The target is a late competence development ComFB family protein from a Bacillota bacterium, possibly just one domain of it.

Target sequence: MPVHNSVLEEVQYQVERYLANHRDALACSCRQCRDDVVALAASQLPSRYTASSTGRALIGVELQSKQVQLDIFQAILAAIEKVNQSPRHDPKRIVQV

Starting binder sequence: SAERTVALVAGQSYFLYKMGASEDEAIRLIKNVLNRQGIKYSDSTLRRLYRAGVDDVDDDRAVFRVFREITGSERVARRALRSYKRIVAFVN

Predicted structure:
Amino acid sequence: MPVHNSVLEEVQYQVERYLANHRDALACSCRQCRDDVVALAASQLPSRYTASSTGRALIGVELQSKQVQLDIFQAILAAIEKVNQSPRHDPKRIVQV
Amino acid sequence: SAERTVALVAGQSYFLYKMGASEDEAIRLIKNVLNRQGIKYSDSTLRRLYRAGVDDVDDDRAVFRVFREITGSERVARRALRSYKRIVAFVN
Repeated sequence: MPVHNSVLEEVQYQVERYLANHRDALACSCRQCRDDVVALAASQLPSRYTASSTGRALIGVELQSKQVQLDIFQAILAAIEKVNQSPRHDPKRIVQV
Repeated sequence: SAERTVALVAGQSYFLYKMGASEDEAIRLIKNVLNRQGIKYSDSTLRRLYRAGVDDVDDDRAVFRVFREITGSERVARRALRSYKRIVAFVN
């Protein structure tokens, strides 16, 4: 069974859902800015790696906790702020979505 | 900063309310976030921010008044209100 990072997947899901519904949240919505948000948010959170169905079930239960969801929410908000302040893309090529 | 903190507490309160947290549970969880940031707010201040963020989410003037009372500054409260409304949009 391949190694699985459930926190990273949850962060990716929440960031993509938010940006699809709130296009003005990022000043630039290019792939790199979106990927930077996910990477920065995930870096603030403990990683959860597993290669077993039991490990995935246990991590799934932890992800249901309100504390974990609040921590993810805060990490995403902080990441969006940082990317808006210091984007890594070419500054002359702002992508609007 | 004071504007960021009051907006975040009110916004986190709304987020947790939408997840089904009670006021007491929400305050406990938010304290864990603030403690990691080295920020201490009193329970009464946290309850005022929770109620502003949840009960008054559609009432900008009510939220602004709470932010002004806590921060002591109309300019800071105005910036906090803008930040809070972006957070609410994030949740919705």

Every structure and outcome described here is a computed prediction rather than a measurement.

## Round 1

How would binding shift if the binder took on p.Ala21Met? It is predicted to weaken sharply. Ala21 sits in a loop against the target's Lys66, and methionine still touches that lysine. The binder's Met19 gains a backbone hydrogen bond to Lys66, but its Glu25 loses all contact with it, salt bridge included. The bulkier side chain may crowd out this charge pair. Ala21 stays.

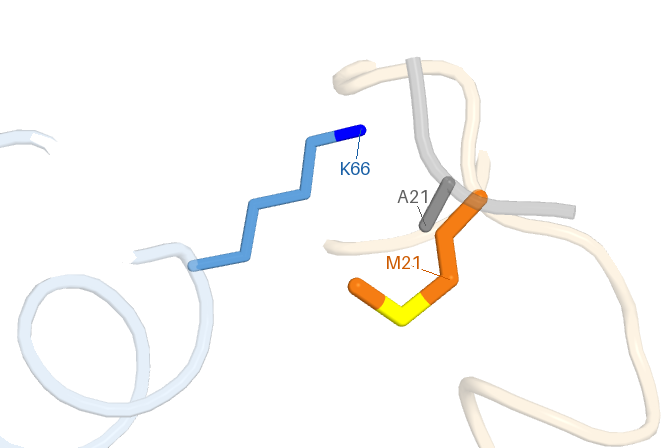
Position 21 in p.Ala21Met beside the target's Lys66, with the old side chain in gray, the new one in orange and the target in blue. Only one of the repeated predictions is pictured each time, with dashes for its possible hydrogen bonds; the discussion ignores those that don't recur across predictions.

## Round 2

What is the verdict on p.Val33Arg: tighter, looser or the same binding? Tighter, by prediction. Valine, in the binder's second helix, touches only the target's Leu70. Arginine keeps that contact, reaches Gln74 and forms a salt bridge with Asp71, although the binder's Asn32 nestles less closely against the target's Gln67. A long, partly nonpolar stem with a positive tip seems well suited to a leucine beside an acid. This variant becomes the parent sequence.

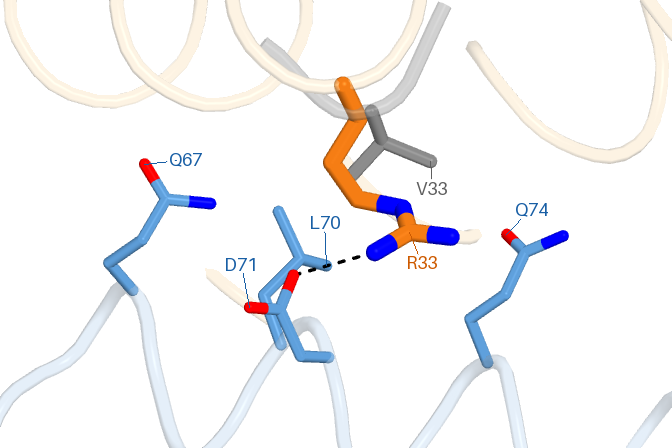
The p.Val33Arg site with the target's Gln67, Leu70, Asp71 and Gln74.

## Round 3

Which direction does binding move with p.Phe90Tyr? Downward, in the prediction. In the parent sequence, Phe90 of the fifth helix lies against the target's His22, Ala25, Leu77 and Ile80. Tyrosine keeps Leu77 but otherwise shifts to Tyr18, Phe73 and Ile76, while the binder's Leu8 picks up the target's Gln74. The added hydroxyl finds no hydrogen bond to the target, which may be costly on this largely nonpolar surface. The mutation is dropped.

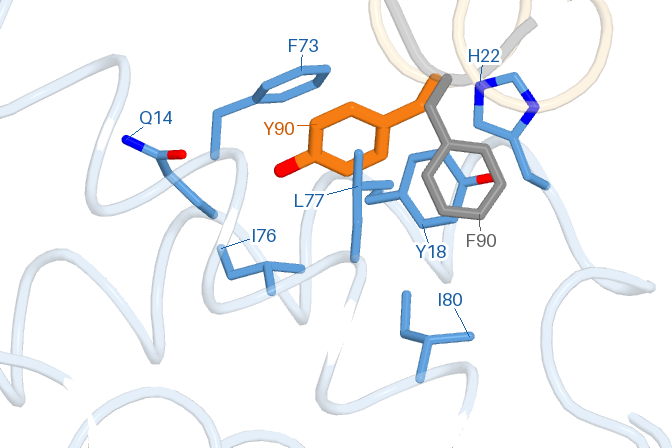
The p.Phe90Tyr site among target residues including Tyr18, His22, Phe73, Ile76, Leu77 and Ile80.

## Round 4

What would happen to binding with p.Gln12Asn? It would probably not shift. Gln12, in the first helix, rests on the target's Leu70 and hydrogen bonds to Gln74. Asparagine is a carbon shorter but carries the same amide, and it preserves both interactions while also leaning on Gln74. The binder's Phe90 slips off the target's Ile80, with no evident net cost. The parent sequence keeps Gln12.

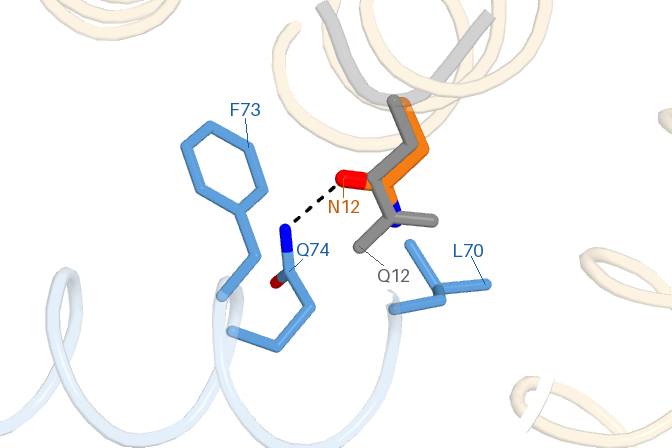
The p.Gln12Asn site with the target's Leu70, Phe73 and Gln74.

## Round 5

Is binding tighter, looser or the same with p.Leu29Arg? Far looser, according to the prediction. Leu29, in the second helix, lies against the target's Lys66 and Gln67. With arginine, the binder cannot be placed on the target reliably, so there are no new contacts to interpret. One plausible cause is that a positive charge next to Lys66 replaces nonpolar packing with repulsion. Leu29 is retained.

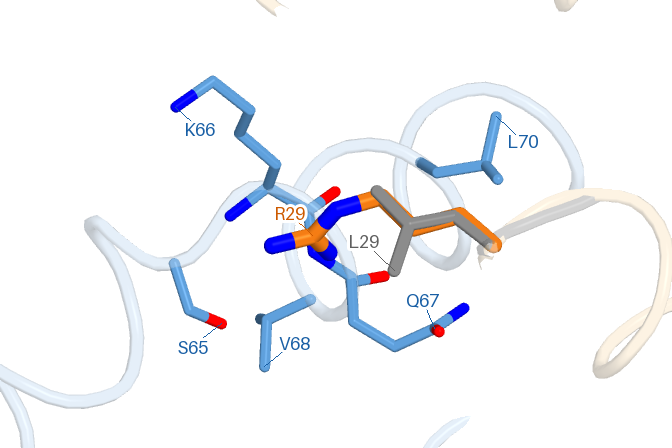
The p.Leu29Arg variant overlaid on the parent sequence's pose, near the target's Lys66, Gln67 and Leu70.

## Round 6

Which way does p.Glu25Gln send binding? Downward, as modelled. Glu25, in the second helix, both touches the target's Lys66 and forms a salt bridge with it. Glutamine has nearly the same shape and keeps the contact, but it has no charge to pair with the lysine. That loss probably outweighs a new contact between the binder's Leu8 and the target's Gln74. Glu25 stays.

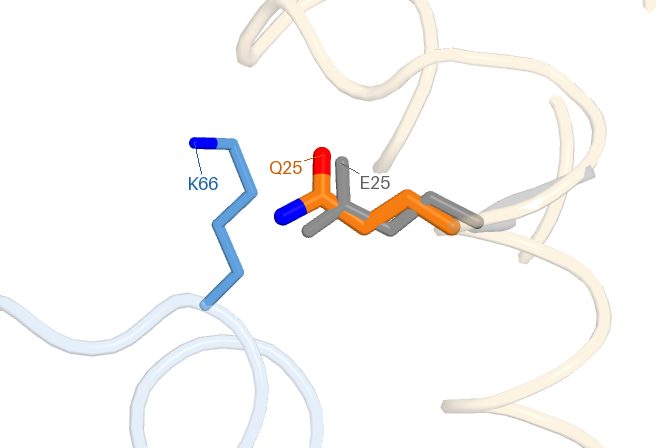
The p.Glu25Gln site beside the target's Lys66.

## Round 7

How would binding respond to p.Phe90Thr? It would likely weaken. Threonine gives up the phenylalanine's contacts with the target's His22, Ala25, Leu77 and Ile80, instead touching Tyr18 and Phe73 and hydrogen bonding to Tyr18. A small polar side chain apparently covers too little of this nonpolar patch for the new bond to compensate. The parent sequence is unchanged.

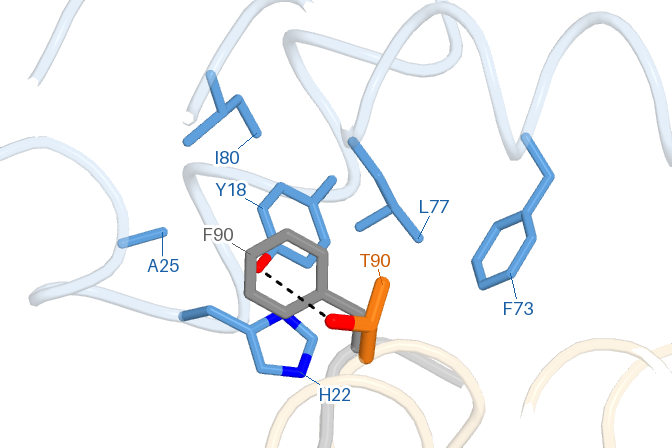
The p.Phe90Thr site with the target's Tyr18, His22, Ala25, Phe73, Leu77 and Ile80.

## Round 8

Does p.Arg36Leu make binding tighter, looser or no different? Looser, by prediction. Arg36, in the second helix, forms a salt bridge with the target's Asp71. Leucine is shorter and uncharged, and makes no lasting contact with the target. The binder's Asn32 also loses its hydrogen bond to the target's Gln67. Asp71 seems to benefit from this positive partner even with the binder's Arg33 present, and Arg36 is kept.

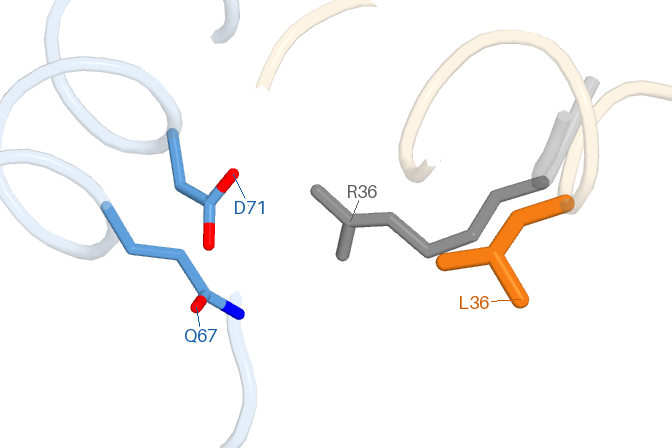
The p.Arg36Leu site with the target's Gln67 and Asp71.

## Round 9

In which direction does p.Gln12Thr take binding? Downward, the prediction says. Threonine touches the target's Phe73 but loses the glutamine's contact with Leu70 and hydrogen bond to Gln74. The binder's Leu16 also leaves Leu70, and its Leu29 leaves Lys66 and Gln67, though Phe90 gains a backbone hydrogen bond to the target's Arg17. Since asparagine is tolerated here, the short, branched threonine may lack the reach or shape that an amide offers. Gln12 remains.

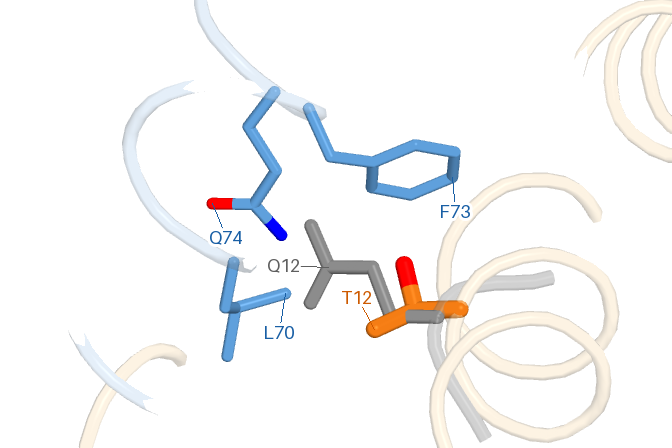
The p.Gln12Thr site with the target's Leu70, Phe73 and Gln74.

## Round 10

How would binding change if the binder carried p.Arg33Ser? It would probably weaken. Serine hydrogen bonds to the target's Gln74, but the arginine's packing against Leu70 and Gln74 and its salt bridge with Asp71 disappear. Elsewhere, the binder's Arg4, Leu8 and Gln12 gain packing with the target's Glu81, Gln74 and Phe73, respectively, while Phe90 loses Ile80. Together with the valine result, this suggests that position 33 rewards length and positive charge. Arg33 stays.

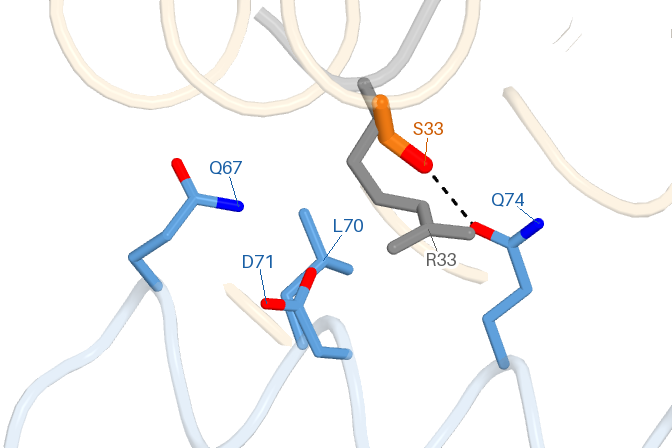
The p.Arg33Ser site with the target's Gln67, Leu70, Asp71 and Gln74.

## Round 11

What is the call on p.Arg36Asn: tighter, looser or the same? Looser, as computed. Asparagine makes no stable contact with the target, so this position's salt bridge to Asp71 is gone, and the binder's Asn32 again loses its hydrogen bond to the target's Gln67. A polar replacement thus fares like the nonpolar leucine, pointing to arginine's charge and reach as what matters. Arg36 is retained.

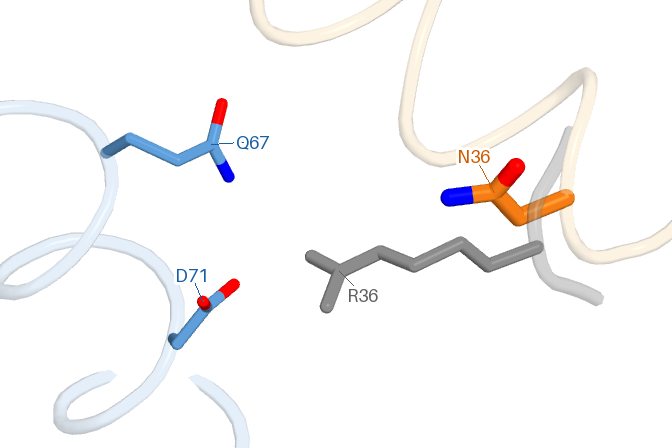
The p.Arg36Asn site with the target's Gln67 and Asp71.

## Round 12

Where does binding go with p.Leu16Lys? Steeply downward, by prediction. Leu16, in the first helix, makes a nonpolar contact with the target's Leu70. The lysine variant yields no trustworthy bound arrangement, so its contacts are unknown. Burying a charge against a leucine is generally costly, and the target's nearby Lys66 could add repulsion. The parent sequence keeps Leu16.

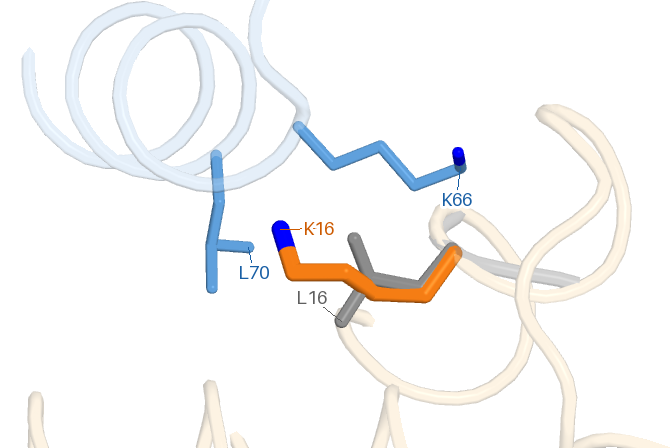
The p.Leu16Lys variant overlaid on the parent sequence's pose, with the target's Lys66 and Leu70.

## Round 13

How would binding shift with p.Phe90Leu? It would probably strengthen. Leucine keeps the phenylalanine's contacts with the target's His22 and Leu77, trades Ala25 and Ile80 for Tyr18 and Phe73, and adds a backbone hydrogen bond to His22. Tyrosine and threonine also reach Tyr18 and Phe73, so those contacts alone cannot explain the gain. A compact, wholly nonpolar side chain may fill the patch while letting the backbone approach His22. Leu90 joins Arg33 in the new parent sequence.

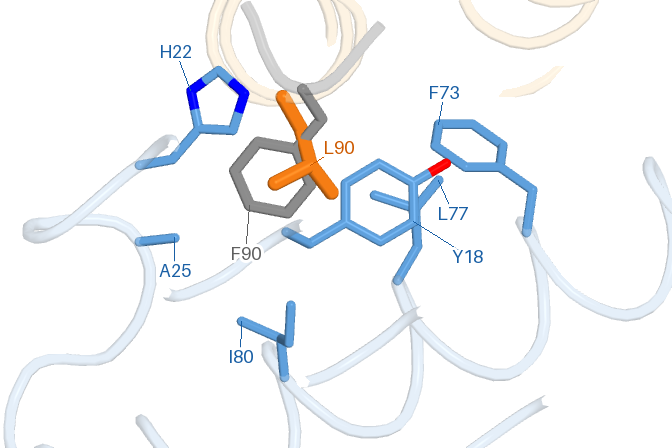
The p.Phe90Leu site with the target's Tyr18, His22, Ala25, Phe73, Leu77 and Ile80.

## Round 14

Tighter, looser or the same: what does p.Phe15Leu do to binding? It is predicted to be much looser. The ring of Phe15, in the first helix, spans the target's Gln69, Leu70 and Phe73, whereas leucine reaches only Phe73. Hydrogen bonds also vanish between the binder's Asn32 and the target's Gln67, and between the binder's Leu90 backbone and the target's His22. The broad ring may steady the whole interface. Phe15 stays.

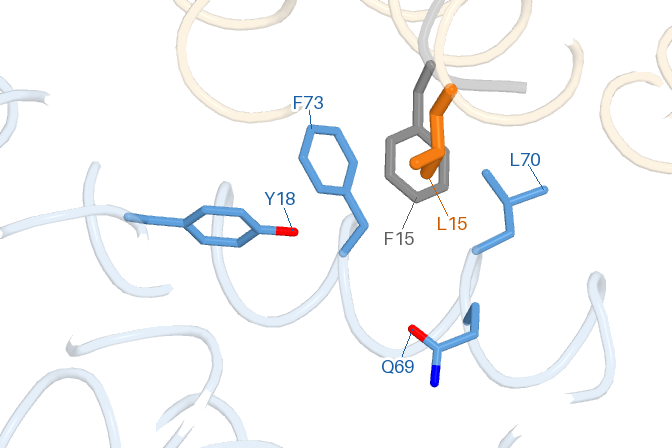
The p.Phe15Leu site with the target's Tyr18, Gln69, Leu70 and Phe73.

## Round 15

Which direction does binding take with p.Phe15Val? Sharply downward, as modelled. Valine touches the target's Leu70 and Phe73 but misses Gln69. The binder's Leu90 gains the target's Ile80, yet its second helix suffers: Leu29 loses the target's Lys66, Asn32 its hydrogen bond to Gln67, and Arg36 its salt bridge with Asp71. As with leucine, nonpolar character seems insufficient without the ring's size and shape. The mutation is discarded.

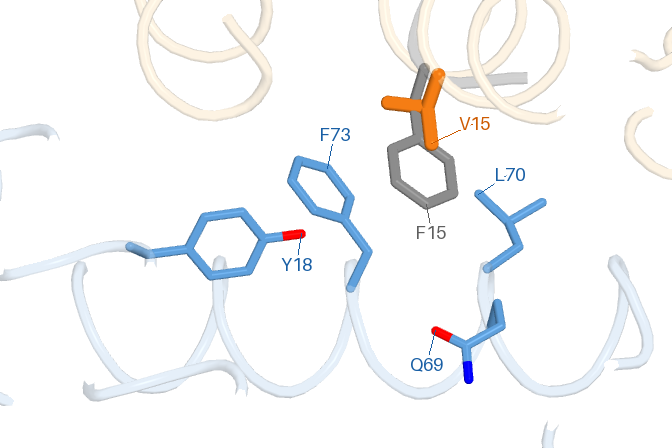
The p.Phe15Val site with the target's Tyr18, Gln69, Leu70 and Phe73.

## Round 16

What would p.Leu8Gln do to binding? It would probably leave it about the same. Leu8, in the first helix, lies against the target's Gln74, and glutamine does likewise with no other contacts changing. Next to a polar partner, this position seems not to depend on a nonpolar side chain. The parent sequence keeps Leu8.

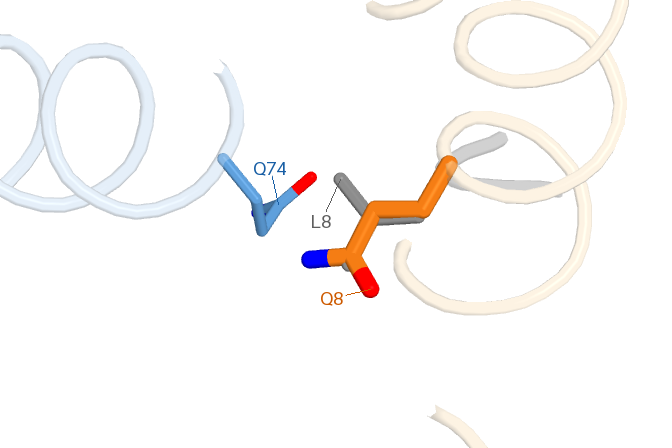
The p.Leu8Gln site beside the target's Gln74.

## What the predictions favor

The best design overall is p.Val33Arg/p.Phe90Leu. It is predicted to bind far better than the starting binder, and its interface is modelled with confidence.

Final binder sequence: SAERTVALVAGQSYFLYKMGASEDEAIRLIKNRLNRQGIKYSDSTLRRLYRAGVDDVDDDRAVFRVFREITGSERVARRALRSYKRIVALVN

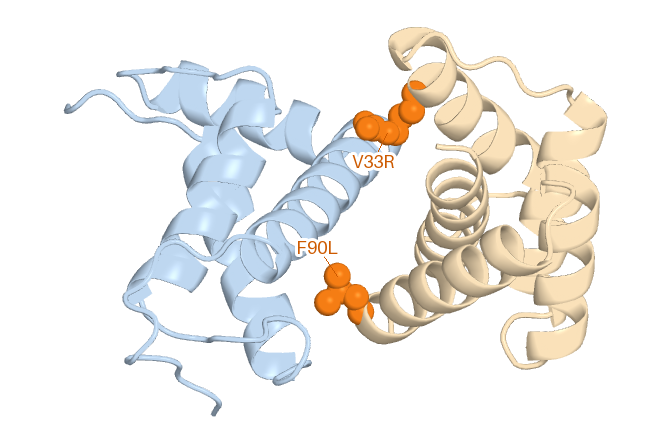
The final complex, with the target in pale blue, the binder in pale orange and the side chains changed from the start, Arg33 and Leu90, as orange spheres.

The predictions favor nonpolar cover for the target's Leu70, Phe73 and Leu77. On the binder, that means a broad aromatic ring at position 15, leucine at 16, and leucine at 90 in preference to phenylalanine, tyrosine or threonine.

Around this core, they favor long, positive side chains at binder positions 33 and 36, facing the target's Asp71, and an amide at 12 for its Gln74. Position 8 accepts leucine or glutamine. Near the target's Lys66, the preference is for a small residue at binder position 21, leucine at 29 and an acid at 25, although Glu25 touches Lys66 without a salt bridge in the final model.

The changes to avoid, by these predictions, are positive charge at binder positions 16 or 29, extra bulk at 21, a smaller aliphatic residue at 15, threonine at 12, and removal of the charge at 25, 33 or 36.